A protein surface that mixes hydrocarbon side chains with charged ones poses a chemical problem: a binder must push water off the greasy parts while giving any buried charge a new partner. The site considered here, formed by helices and loops of the regulatory protein ArsR from Alphaproteobacteria, is such a surface, and the binder is a nanobody.

Target sequence: MQSALTLLSALAEPTRLAAVRLLWDGHEHCVCELVRVLGVTQSRMSRHMAVLKQAGVVVDRRDAQWVRYRRNPELPAEQATIINAVLTTLDASSNRRAA

Starting nanobody: QVQLVESGGGVVQPGRSLRLSCAASGSTSNILLMGWYRQAPGKQRELVASIAVVLGIPNYADSVKGRFTISRDNSKNTMYLQMNSLKPEDTAVYYCYALKRDSSSYYSGSTYDYWGQGTQVTVSS

Folding the sequences together gives this model.
């Protein structure tokens, strides 16, 4: 219950959900790129990414003066299933997957 | 690698509408963001609207919120800007923009900016 609520709470915000969608391409993304794509300030983006990191959704590493994020490779299978289902719902409403 | 071609500009009276189109061709995979910028004479180029490609989440400059709508047709690799309730201050050259990630790179420093040639929008009584 506690870990499920933490995950769902982390995803229940438009900017954080968009960041997760971007990171599920399997690549690292610097905070600078997320700021440009999502149109938020760097301080707000960093705060959102801290929430995702604390929930175990993403991991970070520092590269010189930038922080880079990627999906957490150690996500429990149940949590990965929840995230994938949420992203599938988003894809159905905003972008079509290739047929 | 990516070519962007705008269309739909023109001369209109205040209060009227225009719809801009931007067709993307070439290596269009891994485009992260598409958008519209505008530049009036003697002014800096400014963001008008953008759309995060993966989720279709739009962002708008405050000056156009509620009047302009950005959208994308994934099947045609085409982005649109519906411009309603046009004002003289909307007069500018409108540029299509795309941000693309190099698919062979692990680092975000491999993103590239692509620009269209621009299309003139003039709002004049």
């Amino acid at each position: 219950m506690q870990s499920a609520l933490t995950l769902l709470s982390a995803l229940a915000e438009p900017t954080r959900l968009a960041a997760v969608r971007l990171l599920w391409d399997g690549h690292e993304h610097c905070v600078c790129e997320l700021v440009r794509v999502l149109g938020v300030t760097q301080s707000r983006m960093s705060r959102h990414m801290a929430v995702l990191k604390q929930a175990g959704v993403v991991v970070d590493r520092r590269d010189a003066q930038w922080v880079r994020y990627r999906r957490n490779p150690e996500l429990p299978a149940e949590q990965a299933t929840i995230i994938n289902a949420v992203l599938t719902t988003l894809d159905a409403s905003s972008n079509r997957r290739a047929a | 690698q990516v070519q962007l071609v705008e269309s739909g500009g023109g001369v209109v009276q205040p209060g009227r509408s225009l719809r801009l189109s931007c067709a993307a061709s070439g290596s269009t995979s891994n485009i992260l963001l598409m958008g519209w910028y505008r530049q009036a004479p003697g002014k800096q180029r400014e963001l008008v609207a953008s759309i995060a490609v993966v989720l279709g989440i739009p962002n708008y400059a405050d000056s156009v919120k509620g009047r302009f709508t950005i959208s994308r047709d994934n099947s045609k690799n085409t982005m649109y800007l519906q411009m309603n309730s046009l004002k003289p201050e909307d007069t500018a050259v409108y540029y299509c923009y795309a941000l693309k990630r190099d698919s062979s790179s692990y680092y975000s420093g491999s993103t590239y900016d692509y620009w269209g040639q621009g299309t003139q929008v003039t709002v004049s009584s």

Nothing here is measured at the bench; structures and binding effects alike are computed. Residues are numbered sequentially along each chain, not by an antibody scheme. Each candidate is made from the best design so far, the incumbent, and compared with it.

## Candidate 1: R101T

What happens when R101T shortens a side chain in the nanobody's third binding loop, CDR3?

Predicted affinity falls, and the starting design stays. Threonine gives up arginine's charge and reach, but neither design can be placed reliably on the target, so contacts cannot explain the loss.

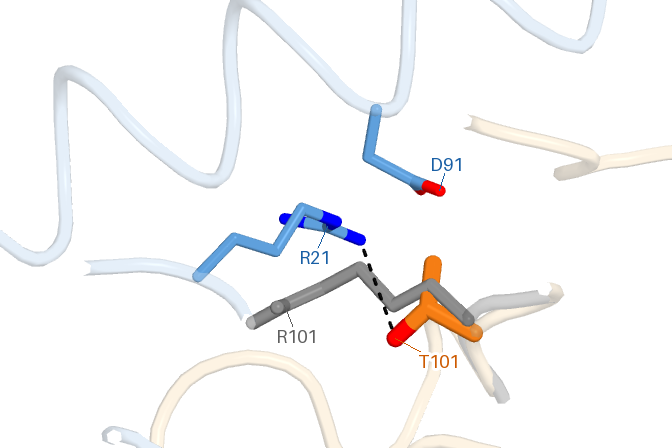
R101T near target Arg21 and Asp91, with the old binder overlaid on the new pose, the old side chain gray, the new one orange and target residues blue. The close-ups each come from a single predicted structure, whose polar contacts are dashed; some don't hold up in repeat predictions, and the text doesn't count them.

## Candidate 2: L99F and S108Q

How does the CDR3 pair L99F and S108Q fare?

It outperforms the start in silico and becomes the incumbent. A credible pose now emerges: binder Phe99 lies against target Arg36 and Val37, while binder Gln108 rests on target Arg68. A flat aromatic ring plausibly suits valine and the hydrocarbon stem of arginine, although neither change can claim the credit alone.

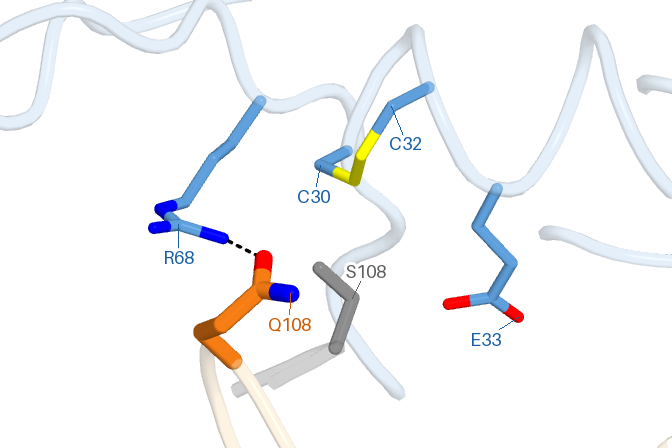
S108Q with target Cys30, Cys32, Glu33 and Arg68.

## Candidate 3: S103R

Does adding a positive charge to CDR3 with S103R matter?

Predicted affinity holds about level, and the change is not kept. Serine only grazes target His27, and arginine does the same, so the extra length and charge apparently find no partner.

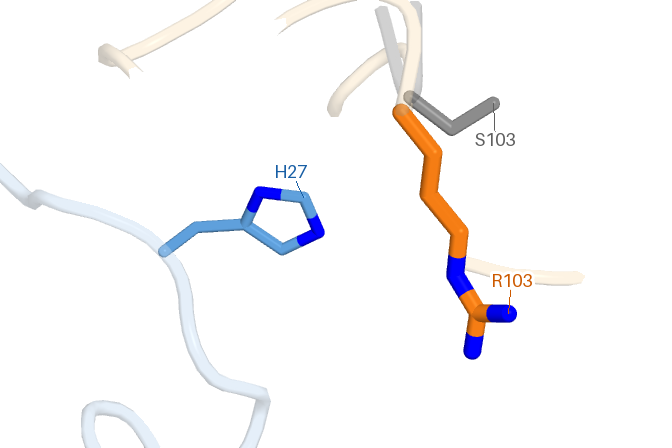
S103R beside target His27.

## Candidate 4: N59M and Q108W

What follows when N59M in CDR2 and Q108W in CDR3 replace amides with greasier groups?

The pair is predicted to destabilize the complex and is dropped. In the incumbent, Asn59 brushes target Leu38 and Gly39, and Gln108 meets target Arg68. The candidate has no dependable pose, and the blame cannot be divided between its changes.

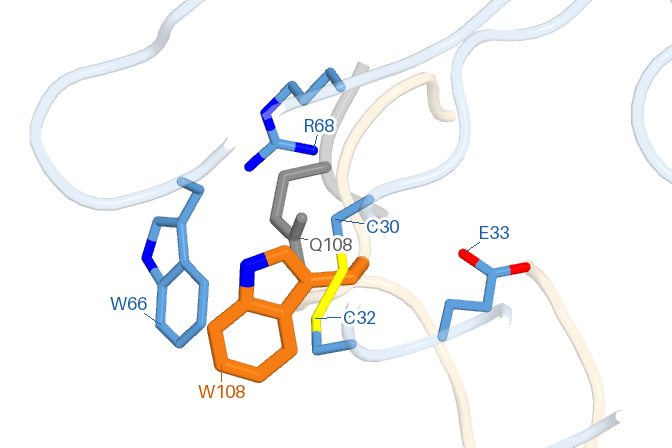
Q108W among target Cys30, Cys32, Glu33, Trp66 and Arg68.

## Candidate 5: Q108Y

What does Q108Y do on its own?

It brings a predicted loss, so Gln108 stays. The glutamine's contact with target Arg68 gives way to an uncertain placement of the whole binder. A rigid ring may fit this spot less well than a flexible amide.

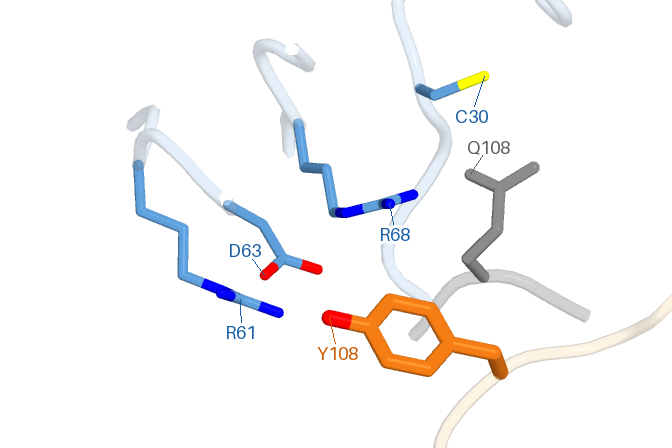
Q108Y overlaid on the earlier pose, with target Cys30, Arg61, Asp63 and Arg68.

## Candidate 6: R101Y

How does the incumbent respond to R101Y in CDR3?

Predicted affinity falls sharply, and arginine is retained. Binder Arg101 forms a salt bridge with target Glu33, hydrogen-bonds to the backbone of Glu28 and lies against His29. With tyrosine, no reliable pose remains, probably because a neutral ring cannot reproduce that combination of charge pairing and reach.

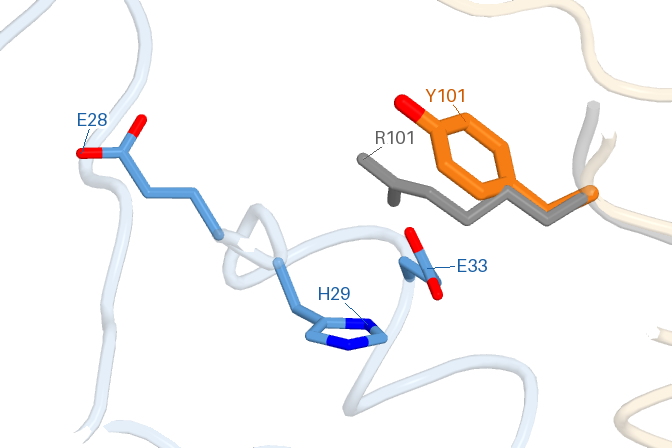
R101Y overlaid on the earlier pose, with target Glu28, His29 and Glu33.

## Candidate 7: F99N and Q108H

What comes of combining F99N and Q108H in CDR3?

The result is a large predicted loss, and both are discarded. The incumbent sets Phe99 against target Arg36 and Val37, and Gln108 against Arg68, whereas the candidate's position is unresolved. Trading a broad nonpolar ring for a small amide is a plausible cause, but the histidine may contribute.

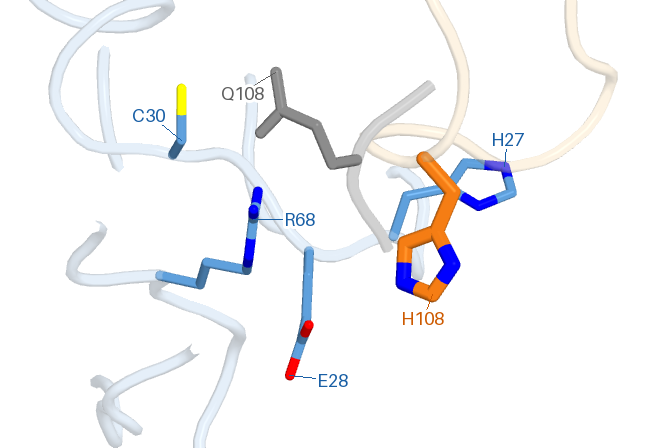
Q108H overlaid on the earlier pose, with target His27, Glu28, Cys30 and Arg68.

## Candidate 8: I57L and Y107I

Do I57L in CDR2 and Y107I in CDR3 shift the balance?

The candidate roughly ties in silico, leaving the incumbent in place. Binder residue 57 exchanges a glancing touch on target Ala18 for packing against Pro14, while residue 107 loses target Arg61 and finds no lasting substitute. The effects may cancel, or both may be small.

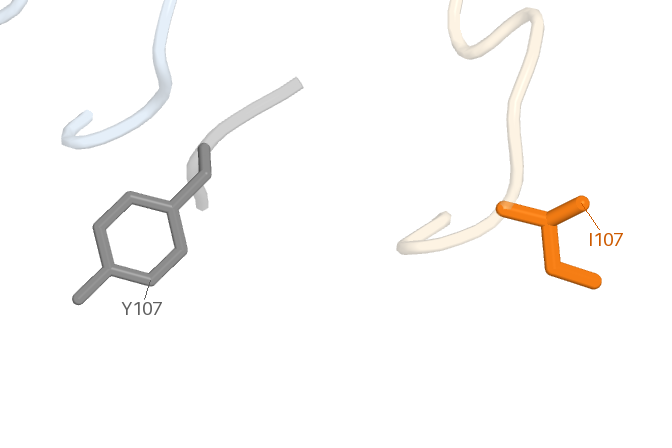
Y107I with the old binder overlaid on the new pose and no target residue near enough to draw.

## Candidate 9: L55W

What is the effect of enlarging a CDR2 side chain with L55W?

The change is predicted to stabilize the complex and is carried forward. Leucine contacts target Ala18 and Leu90. Tryptophan keeps these, extends to Leu17, Arg21, Leu87 and Ser94, and hydrogen-bonds to Asp91. Its indole seems well matched to this helical patch, offering a wide face for the hydrocarbon and an NH group for the acid.

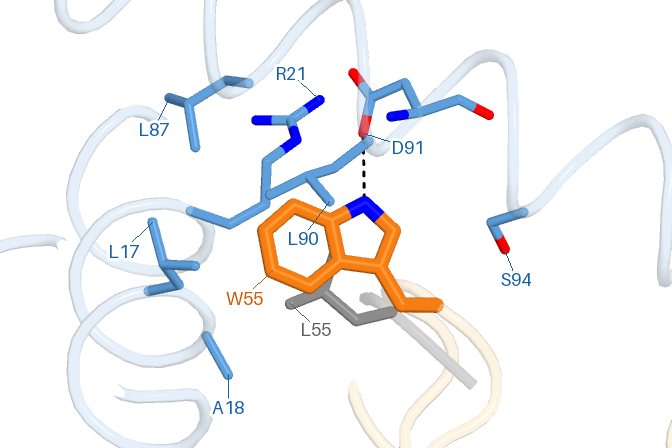
L55W with target Leu17, Ala18, Arg21, Leu87, Leu90, Asp91 and Ser94.

## Candidate 10: R101Y

With Trp55 now in the binder, how does R101Y fare?

It again underperforms badly in silico and is rejected. Arginine here rests against target His27 and His29, bonds to the Glu28 backbone and pairs with Glu33; tyrosine leaves the pose in doubt. Better CDR2 packing apparently cannot replace this polar anchor.

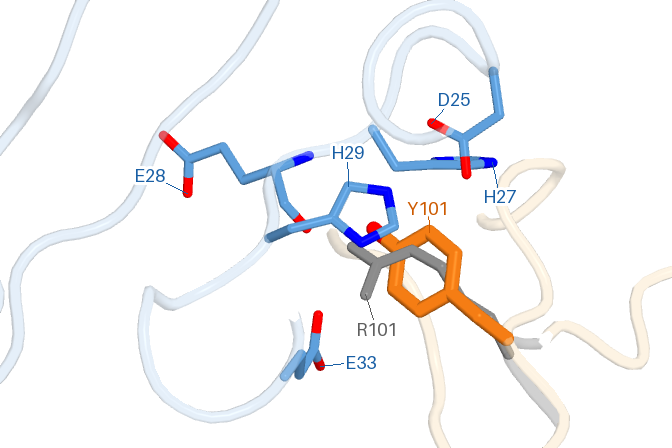
R101Y overlaid on the earlier pose, with target Asp25, His27, Glu28, His29 and Glu33.

## Candidate 11: P58T and T111L

What do P58T in CDR2 and T111L in CDR3 do together?

Predicted affinity rises, and both join the incumbent. Binder Thr111 only skims target Glu33, whereas leucine settles against it, perhaps along the glutamate's methylene groups. Residue 58 has no persistent target contact before or after. The new packing could explain the gain, but so could a loop freed from proline's constraint.

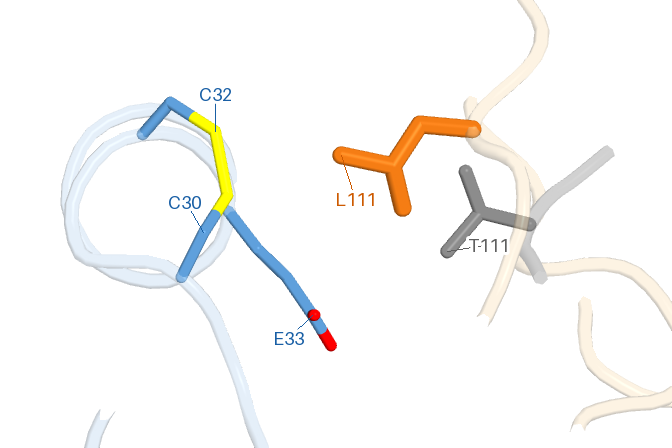
T111L with target Cys30, Cys32 and Glu33.

## Candidate 12: V53T

Does swapping a methyl for a hydroxyl, through V53T in CDR2, make a difference?

It yields a predicted gain and is adopted. Neither residue touches the target consistently, so contacts do not explain the result. An effect on loop shape or hydration is only a guess.

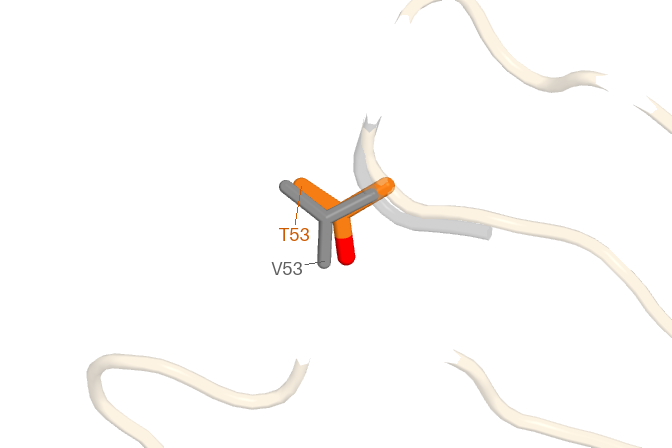
V53T, with no target residue near enough to draw.

## Candidate 13: L33T and I57F

Where do L33T in CDR1 and I57F in CDR2 lead?

Predicted affinity is essentially unchanged, and neither is kept. Binder Thr33 preserves leucine's contact with target Val37 and adds a hydrogen bond to its backbone. Where Ile57 brushes target Ala18 and Leu38, Phe57 packs against them and against Pro14 and Thr15. Target Gly39 also gains contact with binder Leu47 and a backbone hydrogen bond with binder Asn59.

However, binder Leu32 leaves target Glu33, and binder Tyr97 and Arg101 lose their respective hydrogen bonds to target Arg36 and the Glu28 backbone. The gains and losses seem to offset each other.

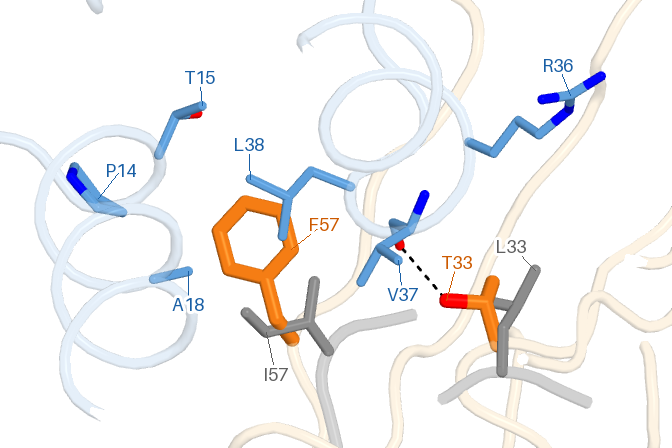
I57F and L33T with target Pro14, Thr15, Ala18, Arg36, Val37 and Leu38.

## Candidate 14: L32A and I57F

What if I57F is paired with L32A in CDR1?

This combination is predicted to destabilize the complex severely, so the incumbent stands. Binder Leu32 covers target Glu33 and Val37, but alanine scarcely reaches Val37. As in the previous candidate, Phe57 makes its wider contacts, Asn59 bonds to target Gly39 and Tyr97 loses its bond to target Arg36. That similarity casts suspicion on shortening Leu32, though L32A is not tested alone.

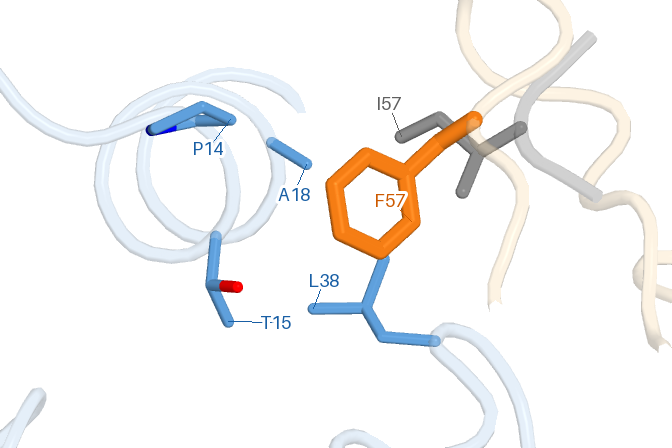
I57F with target Pro14, Thr15, Ala18 and Leu38.

## Candidate 15: L33T and S110K

How does L33T behave alongside S110K in CDR3?

The pair underperforms in silico and is set aside. Binder Thr33 again touches target Val37 and bonds to its backbone, and binder Leu47 meets target Gly39, but the same Leu32, Tyr97 and Arg101 interactions vanish as in candidate 13. The recurrence suggests that threonine shifts how the binder sits. Residue 110 makes no steady contact as serine or lysine, although an indirect cost remains possible.

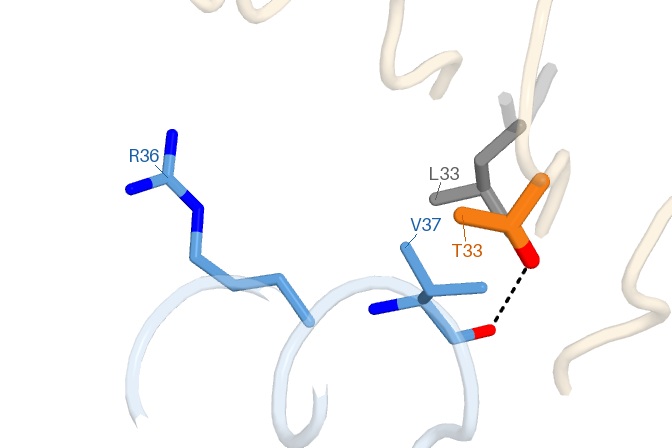
L33T with target Arg36 and Val37.

## Candidate 16: Y107E

What does placing an acid in CDR3 with Y107E do?

There is no clear predicted gain or loss, and tyrosine stays. In this incumbent, Tyr107 has no lasting target contact, while glutamate comes near the similarly charged target Glu28. Water or loop flexibility may soften the repulsion.

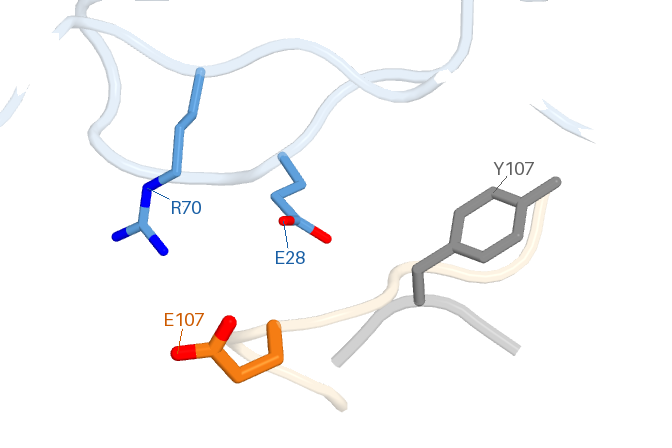
Y107E with the old binder overlaid on the new pose, near target Glu28 and Arg70.

## The resulting design

Candidate 12 is the best overall and far outperforms the start in silico, with a confidently modelled interface. It carries V53T, L55W, P58T, L99F, S108Q and T111L.

Final sequence: QVQLVESGGGVVQPGRSLRLSCAASGSTSNILLMGWYRQAPGKQRELVASIATVWGITNYADSVKGRFTISRDNSKNTMYLQMNSLKPEDTAVYYCYAFKRDSSSYYQGSLYDYWGQGTQVTVSS

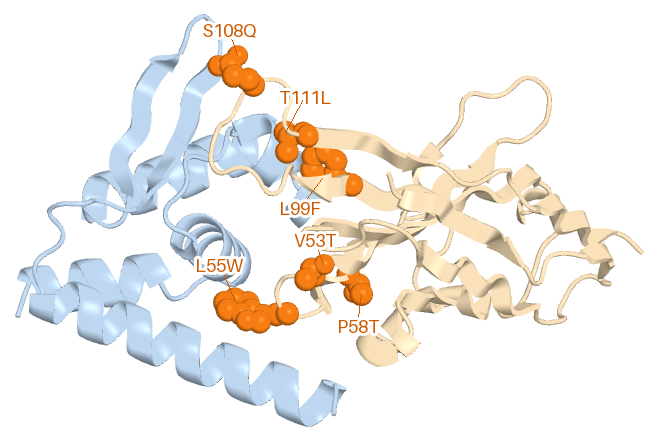
The final complex, with the target pale blue, the binder pale orange and side chains that differ from the start as orange spheres.

The predictions favor a large aromatic with a hydrogen-bond donor at binder position 55, spanning the helical patch around target Ala18, Leu90 and Asp91, with neighboring Val54 against target Arg21 and Leu22. They also favor nonpolar bulk at binder Leu32, Leu33, Phe99 and Leu111, which together cover target Glu33, Arg36 and Val37. The charges there receive partners: binder Arg101 pairs with Glu33 and grips the adjacent loop, while binder Asp113 and Tyr97 offer Arg36 a salt bridge and a hydrogen bond. Binder Asn59 adds a bond to the target's Leu38 backbone.

Threonine is preferred to valine at binder position 53, and glutamine to the rings tried at 108, though neither makes a steady contact in the final interface. The predictions argue against replacing Arg101 and, less certainly because the changes come in pairs, against shrinking Leu32 or Phe99. They give no reward for new contacts that come at the expense of those around target Glu33 and Arg36.